# Editing a minibinder against a DUF433 domain-containing protein

The target is a DUF433 domain-containing protein from Sphingobacteriaceae.

Target sequence: MITSKSIQKQNGVVVFTGTDIEISSLFNYLKAGKSTENFLNDYREVTLAQVLDVLEMADDYINSTSLTE

Starting minibinder: MRERLRELLESPAMQAIIAEVLLYIIIKLANGEEEEDEEEIERELIRIISDAFSNAADDYDVDEDDVIAILRFLRSNRRARRRWIRRFLRA

Predicted complex (target, then binder):
Amino acid sequence: MITSKSIQKQNGVVVFTGTDIEISSLFNYLKAGKSTENFLNDYREVTLAQVLDVLEMADDYINSTSLTE
Amino acid sequence: MRERLRELLESPAMQAIIAEVLLYIIIKLANGEEEEDEEEIERELIRIISDAFSNAADDYDVDEDDVIAILRFLRSNRRARRRWIRRFLRA
């Protein structure tokens, strides 16, 4: 399992480590056409490094494992 | 098919698709469910892509072949994925 110090599971919800901020909140911003910068301004507990880790981890998964071949 | 795929990839729905796909993957990784459900993951990604076009209120009549082509493009083209990710970081 690829895990990161940037996210953790709390009470069945995946949050940014050290916060109660769900990672889904970041992606709700992105779906709405907003940027990670907008998100970080609204959620100051979350750091840019944590956001970068999340995005890179998902991209690395897609790149390193073909979901079939 | 190439012209159709290009038209779909230029759709405004693609930003939401990338965000939804990345979120789905992260949740799977956090739950430790990544490799033993490869067929389920593929089915869910197909559903995510299909739903995004439906929710975008576009007039695209997207069928399963279109969705599979988009998924395969996203899986094989890291440069394209990283371009959308960079837009998230700076937009």
């Amino acid at each position: 399992m690829i895990t990161s110090k940037s996210i953790q599971k709390q009470n069945g919800v995946v949050v940014f480590t050290g916060t109660d901020i769900e990672i889904s909140s970041l992606f709700n911003y992105l779906k709405a056409g907003k940027s990670t910068e907008n998100f970080l301004n609204d959620y100051r507990e979350v750091t840019l490094a944590q956001v970068l880790d999340v995005l890179e981890m998902a991209d690395d998964y897609i790149n390193s494992t073909s979901l079939t071949e | 098919m190439r012209e159709r795929l290009r038209e779909l990839l230029e759709s405004p729905a693609m930003q939401a698709i990338i965000a939804e796909v990345l979120l789905y993957i992260i949740i799977k990784l956090a739950n430790g469910e990544e490799e033993e459900d490869e067929e389920e993951i593929e089915r869910e990604l197909i559903r995510i892509i299909s739903d995004a076009f439906s929710n975008a209120a576009d007039d695209y009549d997207v069928d399963e072949d279109d969705v599979i082509a988009i998924l395969r493009f996203l899986r094989s083209n890291r440069r394209a994925r990283r371009r959308w990710i960079r837009r998230f970081l700076r937009a």

All structures and outcomes here are computed, not measured, and each effect comes from comparing predicted interfaces.

## Round 1: Leu23Glu/Asp37Ser/Glu44Lys/Trp84Tyr

Judged against the starting design, Leu23Glu/Asp37Ser/Glu44Lys/Trp84Tyr confers improved predicted binding. The binder's Leu23 packs against target Ile23, Ser24 and Phe27. Glutamate keeps the last two contacts, hydrogen-bonds to Ser24 and forms a salt bridge with target Lys31. This polar pairing plausibly helps, though it is not isolated from the other edits, which make no steady target contact. All four enter the parent sequence.

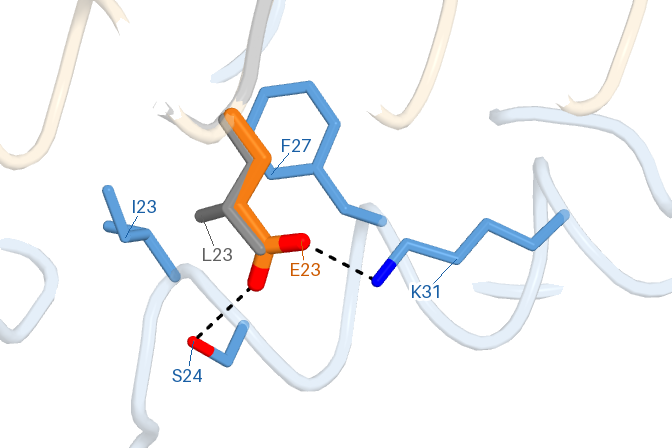
Leu23Glu beside target Ile23, Ser24, Phe27 and Lys31, with the old side chain gray, the new one orange and target residues blue. Dashes in these pictures mark polar contacts in a single prediction; the description keeps to bonds found in a majority of the models.

## Round 2: Glu42Arg/Arg75Asn

For Glu42Arg/Arg75Asn, the prediction is an improvement on the parent sequence. Arg42 reaches target Leu67 and Thr68, where glutamate had no steady contact. Asn75 replaces arginine's hydrogen bond to target Ser66 with bonds to the backbone of Ile62, Thr65 and Leu67. An amide can both donate and accept, which suits exposed backbone. Either edit may help secure the target's tail, and both are kept.

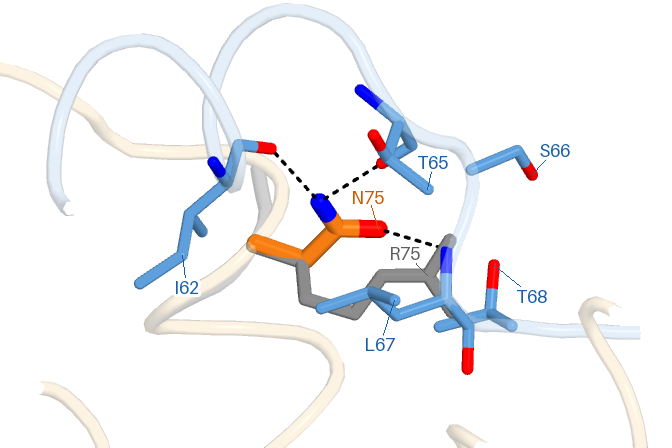
Arg75Asn with target Ile62, Thr65, Ser66, Leu67 and Thr68.

## Round 3: Leu29Thr/Leu45Tyr/Leu71Gln/Ala91Asp

In silico, the Leu29Thr/Leu45Tyr/Leu71Gln/Ala91Asp variant's affinity declines sharply relative to the parent sequence. Thr29 trades target Tyr61 for Ile2, while binder positions 45 and 71 both release target Leu67. Asp91 adds backbone hydrogen bonds to target Ser35, apparently too little to offset the hydrophobic packing of three leucines. The edits are dropped.

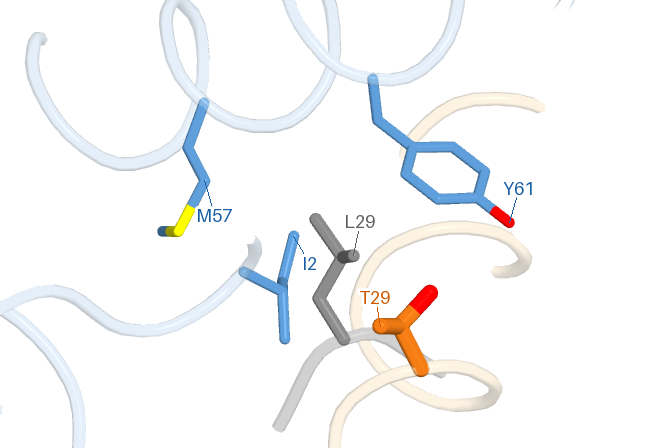
Leu29Thr with target Ile2, Met57 and Tyr61.

## Round 4: Gly32Ile/Arg81Ile

Against the parent sequence, Gly32Ile/Arg81Ile confers diminished predicted binding. Ile81 still packs against target Ile62 but cannot form arginine's salt bridge with target Asp59. That is a likely cost, although Ile32, itself without steady target contact, could also disturb its loop. Neither is kept.

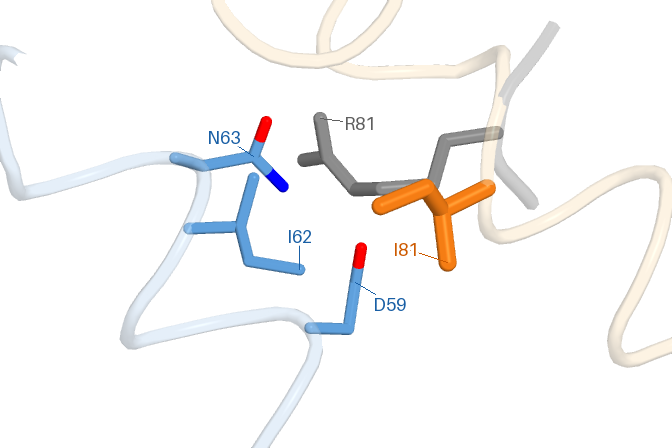
Arg81Ile with target Asp59, Ile62 and Asn63.

## Round 5: Glu23Trp/Leu29Met/Leu45Phe

Glu23Trp/Leu29Met/Leu45Phe is a predicted regression from the parent sequence. Each new side chain gains a neighbor on the target: Trp23 reaches Ile23, Met29 reaches Ile2 and Met57, and Phe45 reaches Ile62. However, glutamate's bonds to target Ser24 and Lys31 disappear, perhaps outweighing the extra packing. The parent stays.

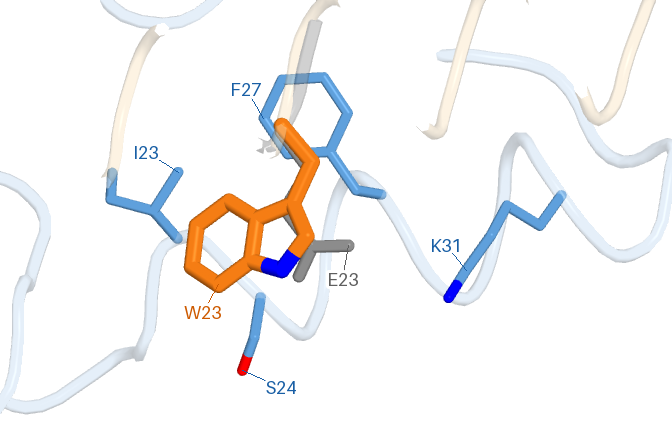
Glu23Trp with target Ile23, Ser24, Phe27 and Lys31.

## Round 6: Ile17Val/Asp59Glu/Ala69Asp

The Ile17Val/Asp59Glu/Ala69Asp variant's computed affinity improves over the parent sequence. None of these binder positions steadily touches the target before or after. Elsewhere, binder Gln15 gains hydrogen bonds to the backbone of target Leu30 and Lys34 and packs against Gly33. The effect may be indirect, but the contacts do not show how. All three edits carry forward.

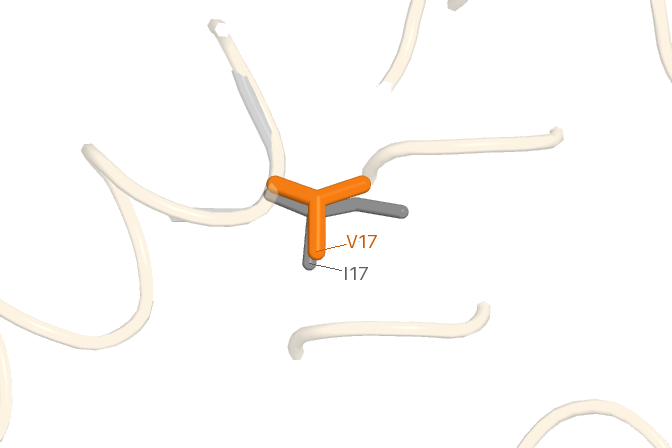
Ile17Val, with no target residue close enough to draw.

## Round 7: Gln15Leu/Ile27Tyr/Lys28His

Compared with the parent sequence, Gln15Leu/Ile27Tyr/Lys28His confers essentially no change in predicted binding. Leu15 forfeits glutamine's hydrogen bonds. Tyr27 packs against target Val14 and Ile23 and bonds to the backbone of Ser24, which isoleucine only grazed. His28 retains lysine's contact with target Tyr61. Gains and losses may cancel, and the parent is retained.

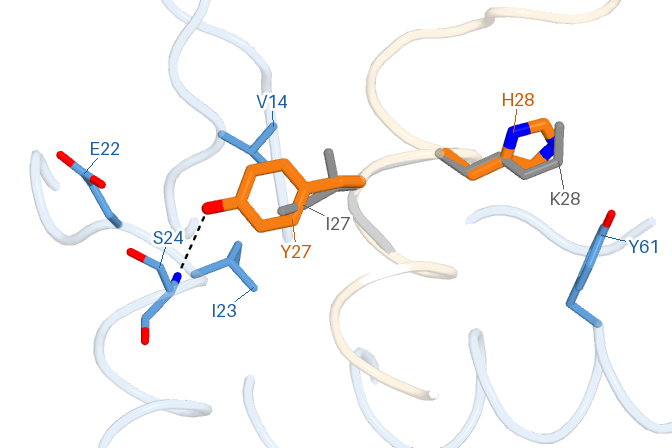
Ile27Tyr and Lys28His with target Val14, Glu22, Ile23, Ser24 and Tyr61.

## Round 8: Ala19Gln/Ile85Ala/Phe88Glu

For Ala19Gln/Ile85Ala/Phe88Glu, the prediction is a large regression from the parent sequence. Gln19 preserves alanine's contacts with target Leu30 and Lys31, but Ala85 loses target Leu55 and Asp59. Glu88 gives up both phenylalanine's packing on target Leu30 and its backbone hydrogen bond with Thr36. Stripping two hydrophobic side chains probably loosens the binder's last helix. The set is discarded.

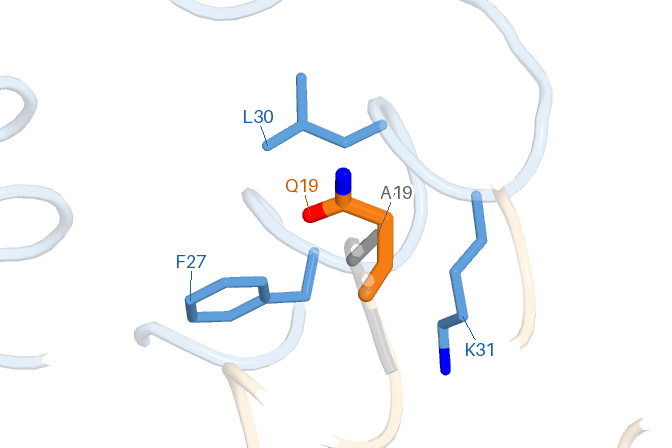
Ala19Gln with target Phe27, Leu30 and Lys31.

## Round 9: Ile25Val/Arg82Lys

In silico, the Ile25Val/Arg82Lys variant's affinity is on par with the parent sequence. Val25 still packs against target Ala58, Tyr61 and Ile62, and Lys82 preserves the salt bridges to target Glu56 and Asp59. Branched hydrophobic shape and positive charge, respectively, seem sufficient here. The parent is unchanged.

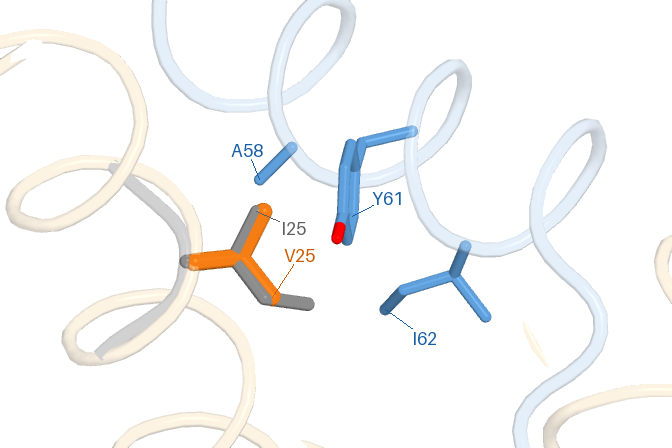
Ile25Val with target Ala58, Tyr61 and Ile62.

## Round 10: Leu29Ile/Glu38Pro

Judged against the parent sequence, Leu29Ile/Glu38Pro leaves predicted binding about the same. Isoleucine matches leucine's size and its contacts with target Met57 and Tyr61. Pro38 makes no steady contact, but glutamate only brushed target Ser66, so there seems little to lose. Neither edit is adopted.

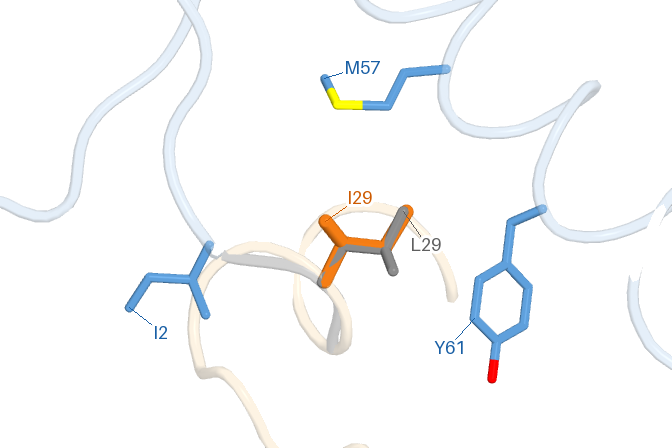
Leu29Ile with target Ile2, Met57 and Tyr61.

## Round 11: Leu29Val/Leu74Trp

Leu29Val/Leu74Trp comes out as a predicted step down from the parent sequence. Val29 keeps target Met57 and Tyr61, and Trp74, like leucine, only skims target Ile62. Binder Leu22 loses target Ala58, hinting at repacking, but the contacts do not clearly explain the decline. Both edits are dropped.

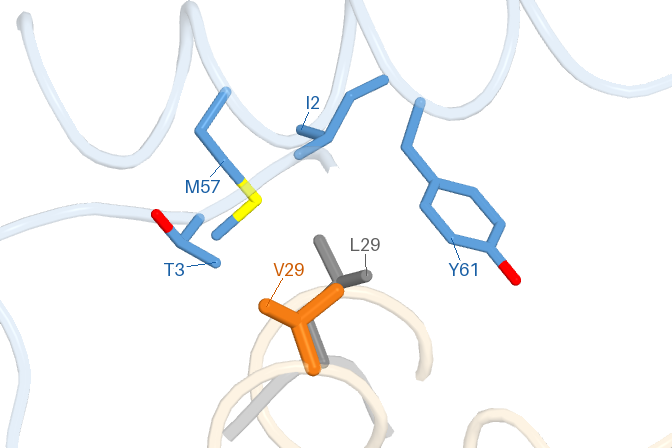
Leu29Val with target Ile2, Thr3, Met57 and Tyr61.

## Round 12: Glu23Val/Phe88Ile

The Glu23Val/Phe88Ile variant's modelled affinity falls far below that of the parent sequence. Val23 retains only target Phe27, losing the bonds to Ser24 and Lys31. Ile88 hardly reaches target Leu30 and Thr36, suggesting that hydrophobicity without phenylalanine's reach is insufficient. Either loss could dominate, and the parent stays.

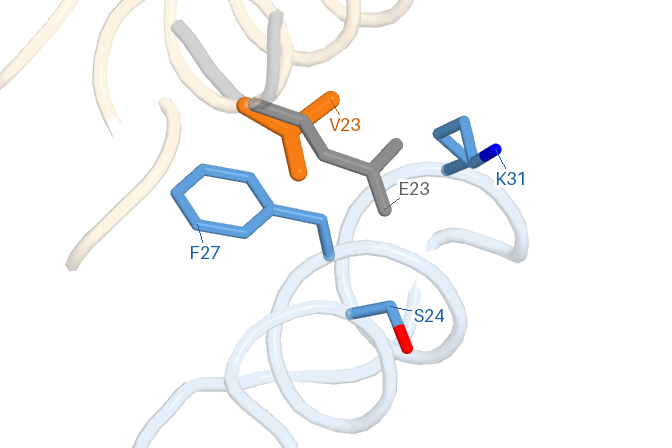
Glu23Val with target Ser24, Phe27 and Lys31.

## Round 13: Ile25Leu/Glu38Phe/Arg42Thr/Arg81Glu

Relative to the parent sequence, Ile25Leu/Glu38Phe/Arg42Thr/Arg81Glu confers greatly diminished predicted binding. Phe38 gains target Thr65, but Leu25 loses target Ala58. The short Thr42 holds target Leu67 while giving up arginine's reach to Thr68 and Glu69. Glu81 turns a salt bridge with target Asp59 into a like-charge encounter, probably one of several costs. None is kept.

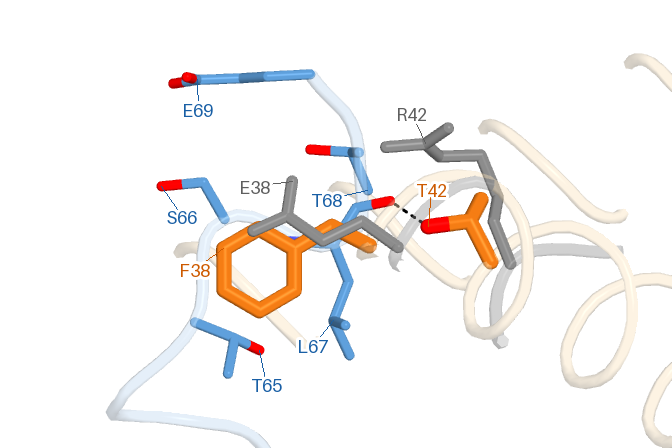
Arg42Thr and Glu38Phe with target Thr65, Ser66, Leu67, Thr68 and Glu69.

## Round 14: Glu38Arg/Leu71Lys

For Glu38Arg/Leu71Lys, the computed outcome is a steep regression from the parent sequence. Binder position 38 remains marginal beside target Ser66. Lys71 loses leucine's packing on target Leu67 and Thr68, and binder Asn75 loses its bond to target Ile62. As with glutamine in round 3, a polar side chain at 71 seems a poor partner for the target's leucine. The pair is discarded.

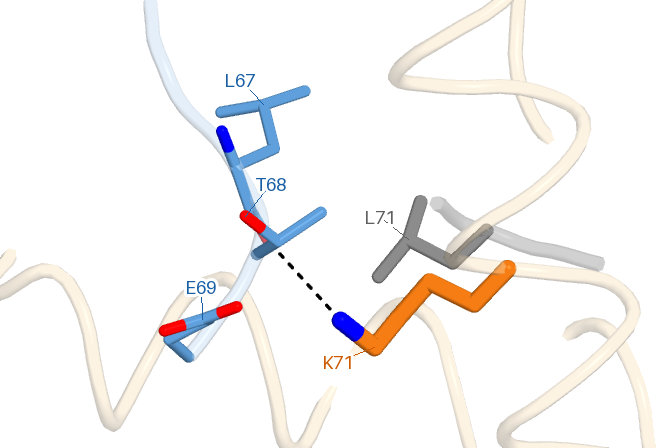
Leu71Lys with target Leu67, Thr68 and Glu69.

## Round 15: Ala19Thr/Leu45Lys/Asn75Glu/Ile85Tyr

In silico, the Ala19Thr/Leu45Lys/Asn75Glu/Ile85Tyr variant's affinity declines sharply from the parent sequence. Thr19 keeps its contacts, but Lys45 leaves target Leu67 for Tyr61, Ser64 and Thr65, and Tyr85 loses target Leu55. Glu75, whose carboxylate cannot donate hydrogen bonds, loses asparagine's hold on the target backbone. The whole binder also shifts, making blame hard to assign. The parent stands.

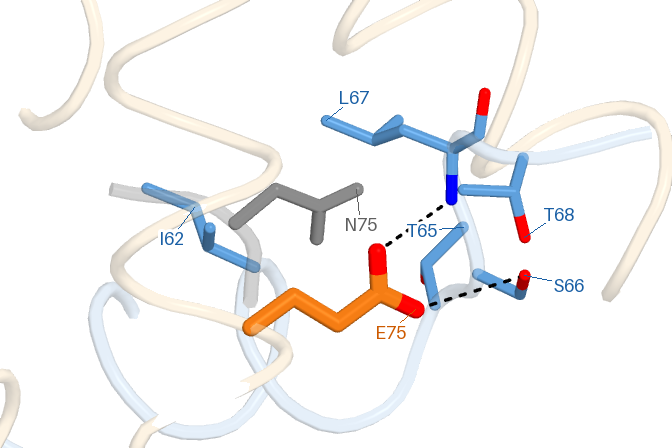
Asn75Glu with target Ile62, Thr65, Ser66, Leu67 and Thr68.

## Round 16: Glu20Ala/Arg81Lys

Judged against the parent sequence, Glu20Ala/Arg81Lys confers much weaker predicted binding. Ala20 loses the salt bridge to target Lys31. Lys81 still pairs with target Asp59 and trades packing on Ile62 for a hydrogen bond to Asn63, while binder Arg78 loses its bridges to target Asp59 and Asp60. Either disrupted charge network could be responsible. Neither edit is kept.

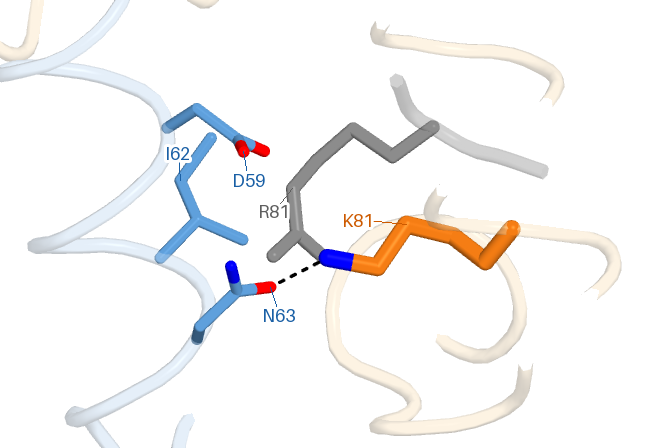
Arg81Lys with target Asp59, Ile62 and Asn63.

## The final design

The best design comes from round 6 and combines the edits of rounds 1, 2 and 6. It has a confidently modelled interface and far better predicted binding than the start.

Final sequence: MRERLRELLESPAMQAVIAEVLEYIIIKLANGEEEESEEEIRRKLIRIISDAFSNAADEYDVDEDDVIDILRFLNSNRRARRRYIRRFLRA

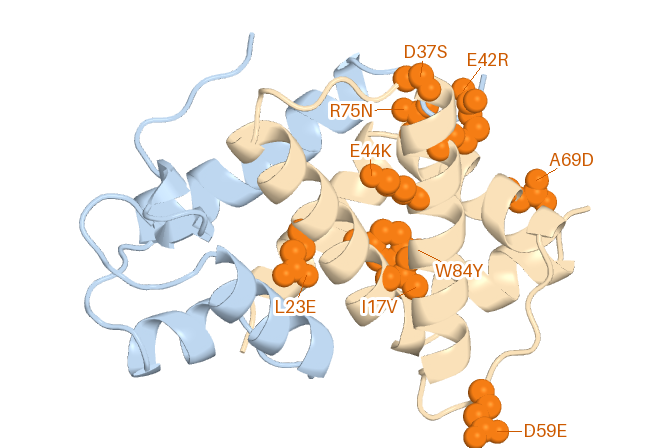
The final complex, with the target pale blue, the binder pale orange and side chains that differ from the start as orange spheres.

## What this target wants

Because the edits come in groups, preferences at single positions are inferences. The predictions favor a hydrophobic center, with binder Leu22, Ile25, Ile26 and Leu29 covering target Phe27, Val54, Met57, Ala58, Tyr61 and Ile62. Valine at 25 and isoleucine at 29 appear tolerated. Binder Ile85, Phe88 and Leu89 extend the packing to target Leu55, Leu30 and Leu52.

Around that center, they favor matched charges: binder Glu20 and Glu23 by target Lys31, and Arg78, Arg81 and a positive residue at 82 facing target Glu56, Asp59 and Asp60. At the target's tail, they favor binder Leu45 and Leu71 against Leu67, with Arg42 and Asn75 hydrogen-bonding to the backbone.

They disfavor sets of edits that remove the acids at binder positions 20 or 23, put polar residues at 45 or 71, or replace Asn75, Arg81, Ile85 or Phe88. Extra hydrophobic contact that costs a well-placed polar bond brings no predicted gain here.